A binder for this site on a Deinococcus HigB family toxin, from a type II toxin-antitoxin system, faces a mixed chemical problem. It must cover aliphatic and aromatic side chains spread over strands, helices and loops, while leaving the charged groups and backbone among them a partner or access to water.

Target sequence: MNVITSATLRRVQAEYPDAAAALEEWHTIVRRSTFANFAEIRDAFATASWVGPDYVIFNIRGNHYRLITRVNFPYQSFFLKHFLTHTEYDHWEP

Starting antibody Fv: VH: EVQLVQSGAEVKKPGSSVKVSCKASGGIFSYYRYSWVRQAPGQGLEWMGGIILLLDLINYAQKFQGRVTITADESTSTAYMELSSLRSEDTAVYYCARGPMGETIAASWGQGTLVTVSS VL: NFMLTQPHSVSESPGKTVTISCTRSSGSFSDSPVYWYQQRPGSAPTTVIYRNTKRPSGVPDRFSGSIDSSSNSASLTISGLKTEDEADYYCQSSELSTNVIVFGGGTKLTVL

Backbone model:
Amino acid sequence: MNVITSATLRRVQAEYPDAAAALEEWHTIVRRSTFANFAEIRDAFATASWVGPDYVIFNIRGNHYRLITRVNFPYQSFFLKHFLTHTEYDHWEP
Amino acid sequence: EVQLVQSGAEVKKPGSSVKVSCKASGGIFSYYRYSWVRQAPGQGLEWMGGIILLLDLINYAQKFQGRVTITADESTSTAYMELSSLRSEDTAVYYCARGPMGETIAASWGQGTLVTVSS
Amino acid sequence: NFMLTQPHSVSESPGKTVTISCTRSSGSFSDSPVYWYQQRPGSAPTTVIYRNTKRPSGVPDRFSGSIDSSSNSASLTISGLKTEDEADYYCQSSELSTNVIVFGGGTKLTVL
């Protein structure tokens, strides 16, 4: 599947050097994959979350970061939307 | 501490509208899912809709489509639910709830707002 | 949309174990997890289980959640029942494609 855009991904990797290797690993898996639905994404990324209609949230470097994407299955693409730290995202347990 | 503080109880006439507010503390307001759930007297929980401001996502239960409007104001950290064309069966406690956007519903619940619809 | 079916009521004695079921009519809890809420009389709901099996901070470990793919059901199990556990319990899940949220009808737990 394609990542829209690779320039945005490289900019995020430069801004967050401690996430760069994990983002490259994520990108390698995505490039080699042809996901048809979210269930197949979850098979490859067990901690991924779905927010309908088309958002997929990935954990990057364990639970340290969240990569928020939109997916288009017919277009076989992930669109990079946001990259958040654990503190910015996970206020689950008050 | 995360807290959700809702507006006070309201008494409304049939055919009018009500707008309930939910002021949030803690965290970045736009990064959360805010959900609205109501409970009629002696009845169960009923989802009305929700908003995630960062993603520009608003979602409504089909039952309330066309009568409910969910909005949010990041500058005041406040979510709103407005229900129009009120009927007696809309008498309920209205809850707001907040959680991470990847969860379907919340870690935190507001105290509830009683809306009474009577002539 | 799908439905979540819960027993109307359950009862058990203090110190015993109770299980509250939640059956999903279509789709799976593997794709759209179950959440469990406790509501004591006159109070707002609180989350006791999220993502099928996980407990929020501050929820006692005597509360546990499980799923059974063969029956397309989820269970909330409360061991070592206390009188303070007397409450209404709701399961909740979503429709994966639309993110529409559905609650079960609720189960009244009585601790005798």
């Amino acid at each position: 599947m394609n990542v829209i855009t690779s320039a945005t991904l490289r900019r995020v990797q430069a801004e967050y050097p401690d996430a760069a290797a994990a983002l490259e690993e994520w990108h390698t898996i995505v490039r080699r994959s042809t996901f048809a639905n979210f269930a197949e994404i979850r098979d490859a990324f067990a901690t991924a979350s779905w927010v309908g209609p088309d958002y997929v949230i990935f954990n990057i470097r364990g639970n340290h970061y969240r990569l928020i994407t939109r997916v288009n299955f017919p277009y076989q693409s992930f669109f990079l939307k946001h990259f958040l730290t654990h503190t910015e995202y996970d206020h689950w347990e008050p | 501490e995360v807290q959700l503080v809702q507006s006070g109880a309201e008494v409304k006439k049939p055919g009018s509208s009500v707008k309930v507010s939910c002021k949030a503390s803690g965290g970045i307001f736009s990064y959360y899912r805010y959900s609205w759930v109501r409970q009629a007297p002696g009845q169960g929980l009923e989802w009305m809709g929700g908003i995630i401001l960062l993603l520009d996502l608003i979602n409504y239960a089909q039952k309330f489509q066309g009568r409910v409007t969910i909005t949010a104001d990041e500058s005041t950290s406040t979510a709103y639910m407005e229900l129009s064309s009120l009927r007696s069966e809309d008498t309920a406690v209205y809850y707001c709830a907040r959680g991470p956007m990847g969860e379907t519903i919340a870690a935190s619940w507001g105290q509830g707002t009683l809306v009474t619809v009577s002539s | 949309n799908f439905m979540l079916t819960q027993p109307h009521s359950v009862s058990e004695s203090p110190g015993k174990t109770v299980t509250i079921s939640c059956t999903r009519s279509s789709g799976s809890f593997s794709d759209s997890p179950v959440y469990w809420y406790q509501q004591r009389p006159g109070s707002a709901p609180t989350t006791v289980i999220y993502r099928n099996t996980k407990r929020p901070s501050g929820v006692p470990d005597r509360f546990s959640g499980s799923i059974d793919s063969s029956s397309n059901s989820a269970s909330l199990t409360i061991s070592g029942l206390k009188t303070e556990d007397e409450a209404d319990y709701y399961c909740q899940s979503s429709e994966l494609s639309t993110n529409v949220i559905v609650f079960g009808g609720g189960t009244k737990l009585t601790v005798l």

Every structure and outcome here comes from prediction, and none from measurement. Numbering is sequential along each chain. Binder residues are marked heavy or light, and unmarked residues are the target's. Each trial edits the incumbent, the best design so far.

Q: Trial 1 makes two heavy edits: Y to H at position 32, which grazes H91, and M to Y at position 101, which nestles against I57, I68 and Y89. Do they reduce predicted binding?

A: Yes, they reduce it. Heavy H32 brushes Y89, and heavy Y101 trades Y89 for L84. Light P56 gains W92, but heavy G102 loses its backbone hydrogen bond to Y89. A rigid ring may fit this hydrophobic patch less well than flexible methionine, though either edit could be responsible.

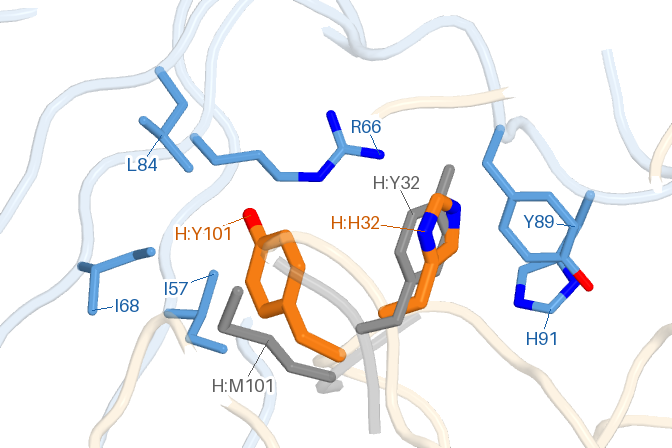
Heavy M to Y at position 101 and Y to H at position 32 near I57, I68, L84, Y89 and H91, with old side chains gray, new ones orange and target residues blue. In every panel, a dashed line is a polar contact in that particular model; a bond that most other predictions lack is treated as absent in the text.

Q: Trial 2 pairs heavy A to Y at position 107, which touches W92, with light S to D at position 97, which skims W50 and G52. Would the binder be expected to hold more firmly?

A: Yes, more firmly, and both edits enter the incumbent. Heavy Y107 lies against W92 and P94, while light D97 only skims W50, G52 and P53. The larger ring plausibly covers more of the tryptophan, but neither edit is tested alone.

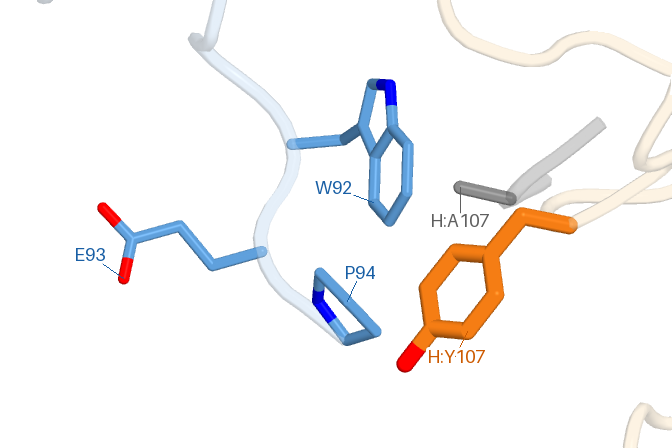
Heavy A to Y at position 107, with W92, E93 and P94.

Q: Heavy P100, in CDR-H3, now rests on W92. With P to M at position 100, is modelled binding tightened or loosened?

A: Loosened, by the look of it. Methionine reaches Y89, D90 and W92, so lost contact is no explanation. Proline's rigidity may help shape the loop.

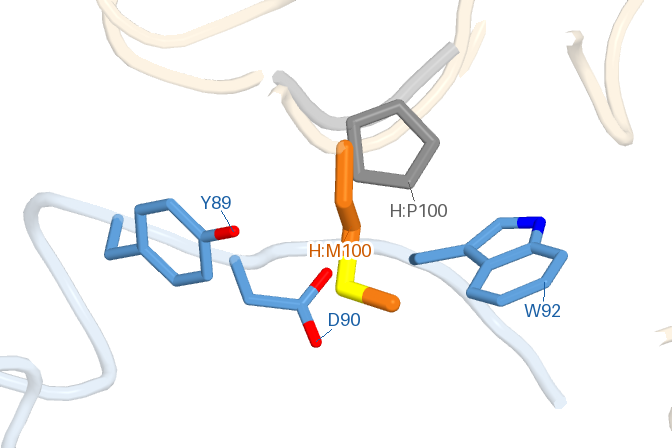
Heavy P to M at position 100, with Y89, D90 and W92.

Q: Trial 4 makes heavy G to Y at position 27, which has no lasting contact, and heavy L to Q at position 54, which leans on H82. Is affinity likely to rise or fall?

A: It is predicted to fall sharply, although heavy Y27 meets H91 and heavy Q54 adds hydrogen bonds to H82. Those bonds may not repay the cost of stripping water from glutamine, but the edits' effects cannot be separated.

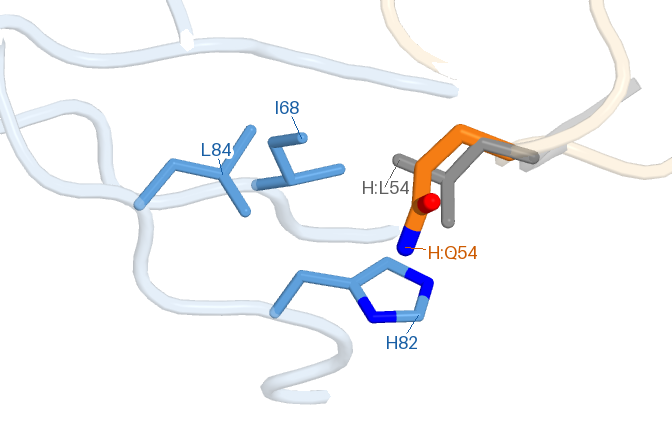
Heavy L to Q at position 54, with I68, H82 and L84.

Q: Trial 5 edits CDR-H1 with heavy I to V at position 28, which touches E88, and heavy Y to W at position 32, which grazes H91. Does this reduce predicted binding?

A: No, it roughly holds, and the incumbent stays. Heavy V28 keeps E88 and heavy W32 reaches W92, with no evident net benefit.

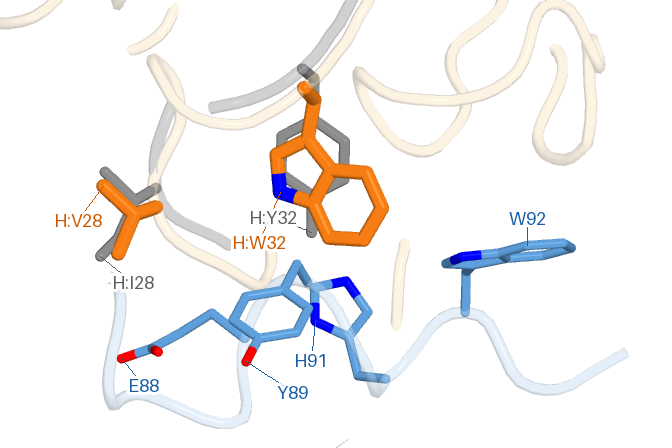
Heavy Y to W at position 32 and I to V at position 28, with E88, Y89, H91 and W92.

Q: Heavy R33 brushes V51, and heavy Y107 covers W92 and P94. Given R to E at position 33 and Y to W at position 107, would the modelled grip be firmer?

A: No, less firm. Heavy E33 has no stable contact, and heavy W107 keeps only W92. Contacts appear elsewhere with L84, Y89 and R66, but heavy L55 loses its backbone hydrogen bond to target Y55, and light Y50 leaves P94. Either the reversed charge or the bigger ring could unsettle the fit.

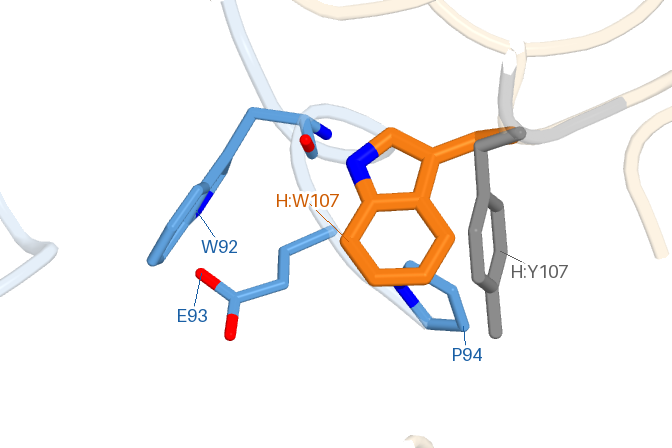
Heavy Y to W at position 107, with W92, E93 and P94, the old binder overlaid on the new pose.

Q: Trial 7 combines heavy R to S at position 33, beside V51, with heavy I to D at position 105, which presses on W92. Is predicted binding tightened or loosened?

A: Greatly loosened, it seems, and no reliable pose emerges to show contacts. A carboxylate is probably a poor replacement for a nonpolar partner of W92, though losing the arginine may matter too.

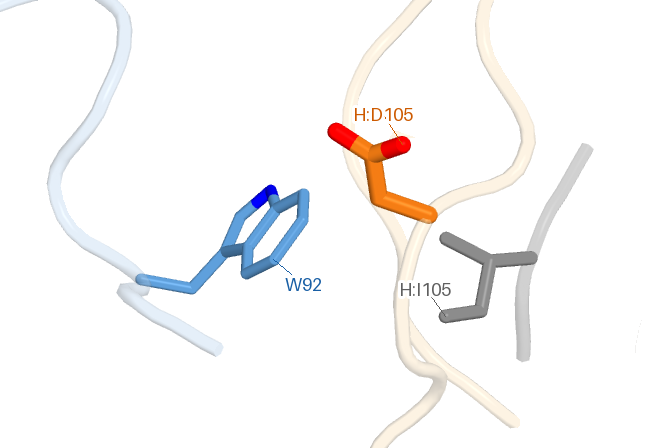
Heavy I to D at position 105, with W92, overlaid on the incumbent's pose.

Q: Heavy G26 makes no lasting contact with the target. Is G to D at position 26 likely to gain or lose affinity?

A: Likely neither; predicted affinity holds, and the edit is not kept. Light Y50 picks up W92, but the aspartate finds no steady partner and probably faces water.

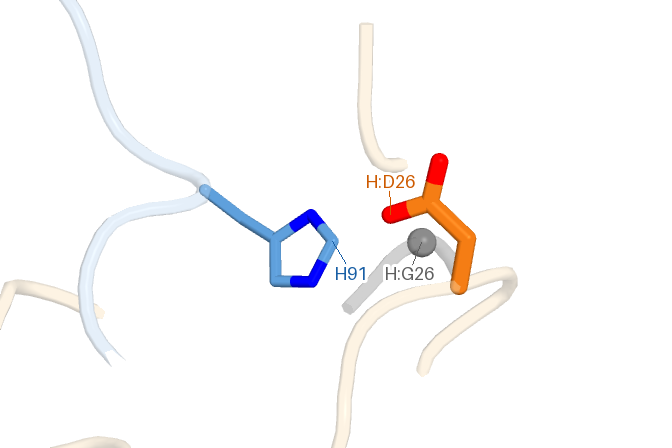
Heavy G to D at position 26, with H91.

Q: Trial 9 returns to the proline resting on W92. Does heavy P to T at position 100 reduce computed binding?

A: Yes, it does. Threonine only grazes R66, and the binder shifts, giving up packing against V51 and P94. Heavy L54 gains L84 and heavy E103 forms a salt bridge with R42, but light R51 also approaches that positive charge. Both replacements suggest that proline holds the loop in a useful shape.

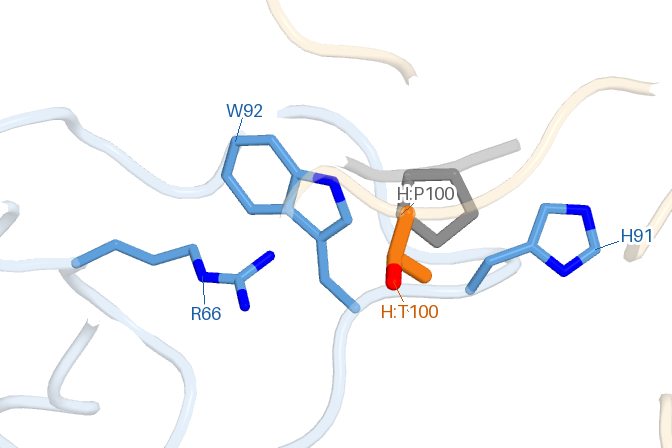
Heavy P to T at position 100, with R66, H91 and W92.

Q: Trial 10 makes heavy M to W at position 101, against I57, I68 and Y89, and light Y to F at position 50, a framework site touching P94. Would the binder be expected to hold more firmly?

A: No, far less firmly, and the complex cannot be modelled with confidence. Tryptophan may overfill the hydrophobic patch, although the missing light-chain hydroxyl could contribute.

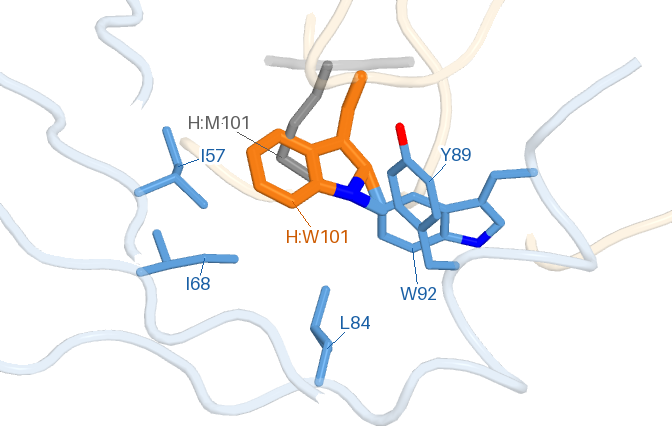
Heavy M to W at position 101, with I57, I68, L84, Y89 and W92.

Q: Trial 11 changes only that methionine against I57, I68 and Y89. With heavy M to F at position 101, does modelled binding tighten or loosen?

A: It appears to loosen. Phenylalanine keeps those partners and adds L84, and light S57 gains a backbone hydrogen bond with P94, so the contacts do not explain the loss. This isolated edit supports the inference that a slender, flexible chain fits here better than a ring.

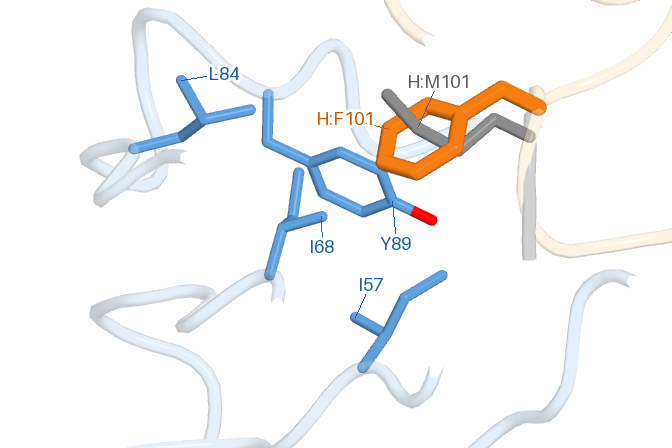
Heavy M to F at position 101, with I57, I68, L84 and Y89.

Q: Heavy L55 lies against target V51 and Y55, hydrogen bonding to the latter through backbone, while heavy Y107 covers W92 and P94. Are L to Y at position 55 and Y to W at position 107 likely to raise or lower affinity?

A: A large loss is predicted, with no trustworthy pose. Tyrosine may crowd the target's strands, though heavy W107 also appears in the weaker design of trial 6.

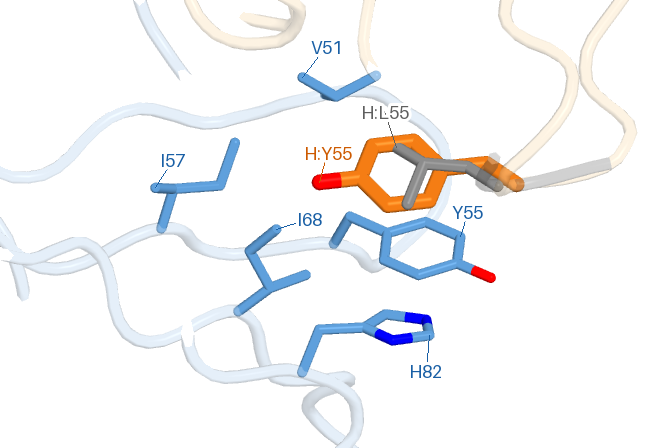
Heavy L to Y at position 55, with target V51, Y55, I57, I68 and H82.

Q: Heavy Y31, in CDR-H1, sits against L84 and E88. Does Y to T at position 31 reduce predicted binding?

A: No, it increases it, and heavy T31 joins the incumbent. Threonine only brushes L84, E88 and Y89; light Y50 gains W92, while heavy Y107 loses P94. The contacts offer no clear reason, but a smaller residue may let the loop settle more comfortably.

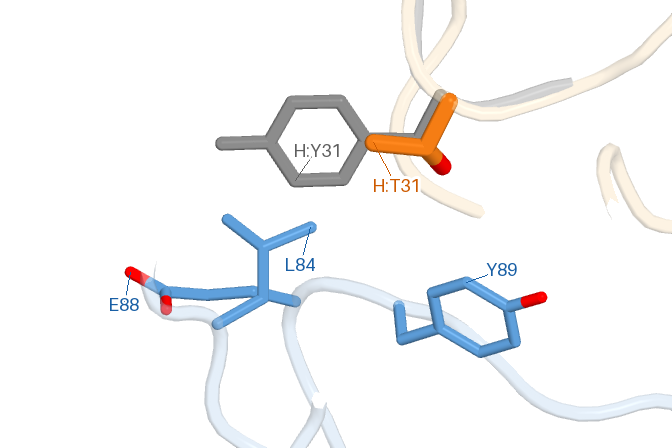
Heavy Y to T at position 31, with L84, E88 and Y89.

Q: Trial 14 makes heavy L to W at position 55, the CDR-H2 site against target V51 and Y55. Would the modelled hold be firmer?

A: No, much weaker, and the binder finds no dependable placement. As with tyrosine here, a bulky ring probably cannot fit while preserving the backbone hydrogen bond.

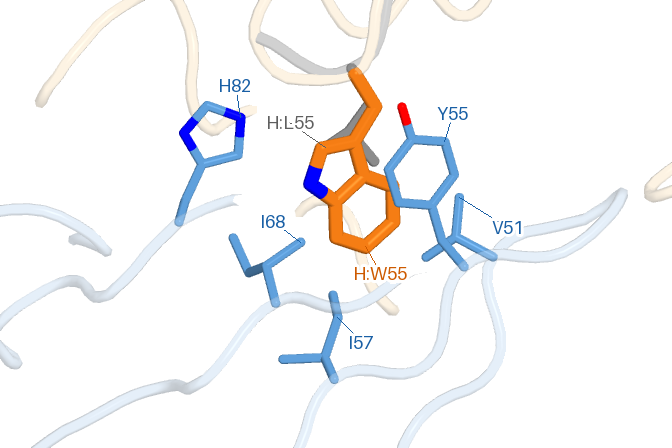
Heavy L to W at position 55, with target V51, Y55, I57, I68 and H82, overlaid on the incumbent's pose.

Q: Trial 15 pairs heavy L to Q at position 54, which leans on H82, with light R to W at position 51, which lacks a steady contact. Is predicted binding tightened or loosened?

A: Much loosened, apparently. Heavy Q54 touches and hydrogen bonds to H82, and light W51 skims R42. Two large losses share this glutamine, suggesting a preference for nonpolar leucine, though neither isolates it.

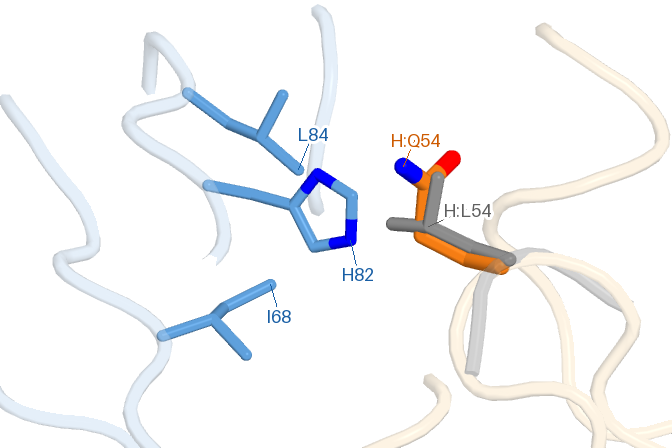
Heavy L to Q at position 54, with I68, H82 and L84.

Q: Heavy Y32 now touches and hydrogen bonds to D90, while light N99 meets V51 and bonds to the G52 backbone. With heavy Y to H at position 32 and light N to S at position 99, is affinity likely to rise or fall?

A: It is predicted to rise greatly, and both edits are kept. Heavy H32 hydrogen bonds to the H91 backbone, and light S99 just grazes G52. Heavy T31 settles on L84, heavy P100 meets Y89, and light D31 gains a backbone hydrogen bond to R42, while light L96 loses one to W50. Smaller side chains may let both chains reseat. Neither edit earns sole credit, and heavy H32 also appears in the weaker design of trial 1.

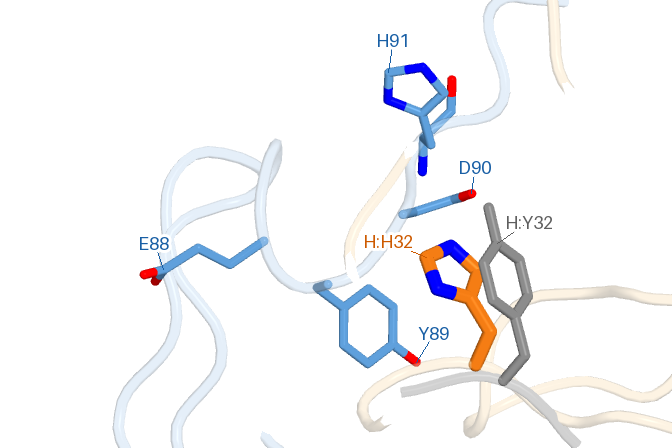
Heavy Y to H at position 32, with E88, Y89, D90 and H91.

This incumbent is the best design overall, with a confidently modelled interface and far better predicted binding than the start. It carries heavy T31, H32 and Y107, and light D97 and S99.

Final sequence: VH: EVQLVQSGAEVKKPGSSVKVSCKASGGIFSTHRYSWVRQAPGQGLEWMGGIILLLDLINYAQKFQGRVTITADESTSTAYMELSSLRSEDTAVYYCARGPMGETIAYSWGQGTLVTVSS VL: NFMLTQPHSVSESPGKTVTISCTRSSGSFSDSPVYWYQQRPGSAPTTVIYRNTKRPSGVPDRFSGSIDSSSNSASLTISGLKTEDEADYYCQSSELDTSVIVFGGGTKLTVL

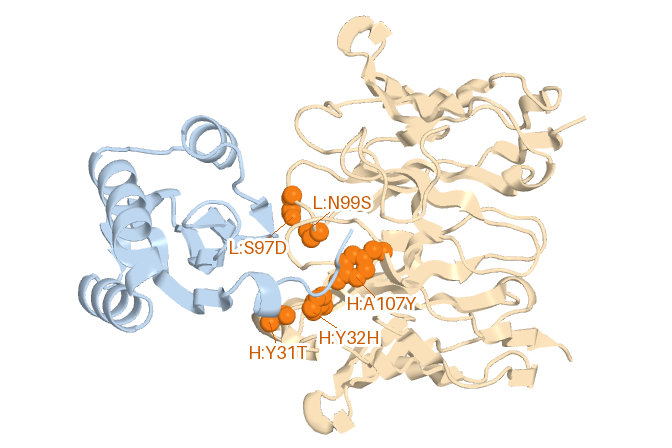
The whole final complex, with the target pale blue, the binder pale orange and side chains that differ from the start as orange spheres.

The predictions favor a core of medium-sized, nonaromatic hydrophobic side chains: heavy M101 against I57, I68 and Y89, heavy L55 against target V51 and Y55, and probably heavy L54 against H82. They favor proline at heavy 100, and nonpolar cover for W92, supplied by heavy I105, heavy Y107 and light Y50. Around this core, compact polar residues do well: threonine at heavy 31 and, as a pair, histidine at heavy 32 and serine at light 99. Nearby, light L96, light D97 and light T98 engage W50 through packing and backbone hydrogen bonds.

The predictions disfavor aromatic rings at heavy 55 and 101 and replacement of heavy P100. Less certainly, since these edits come in pairs, they disfavor glutamine at heavy 54, aspartate at heavy 105, tryptophan at heavy 107 and loss of heavy R33. On this surface, a side chain that fits appears to matter more than one that adds contacts.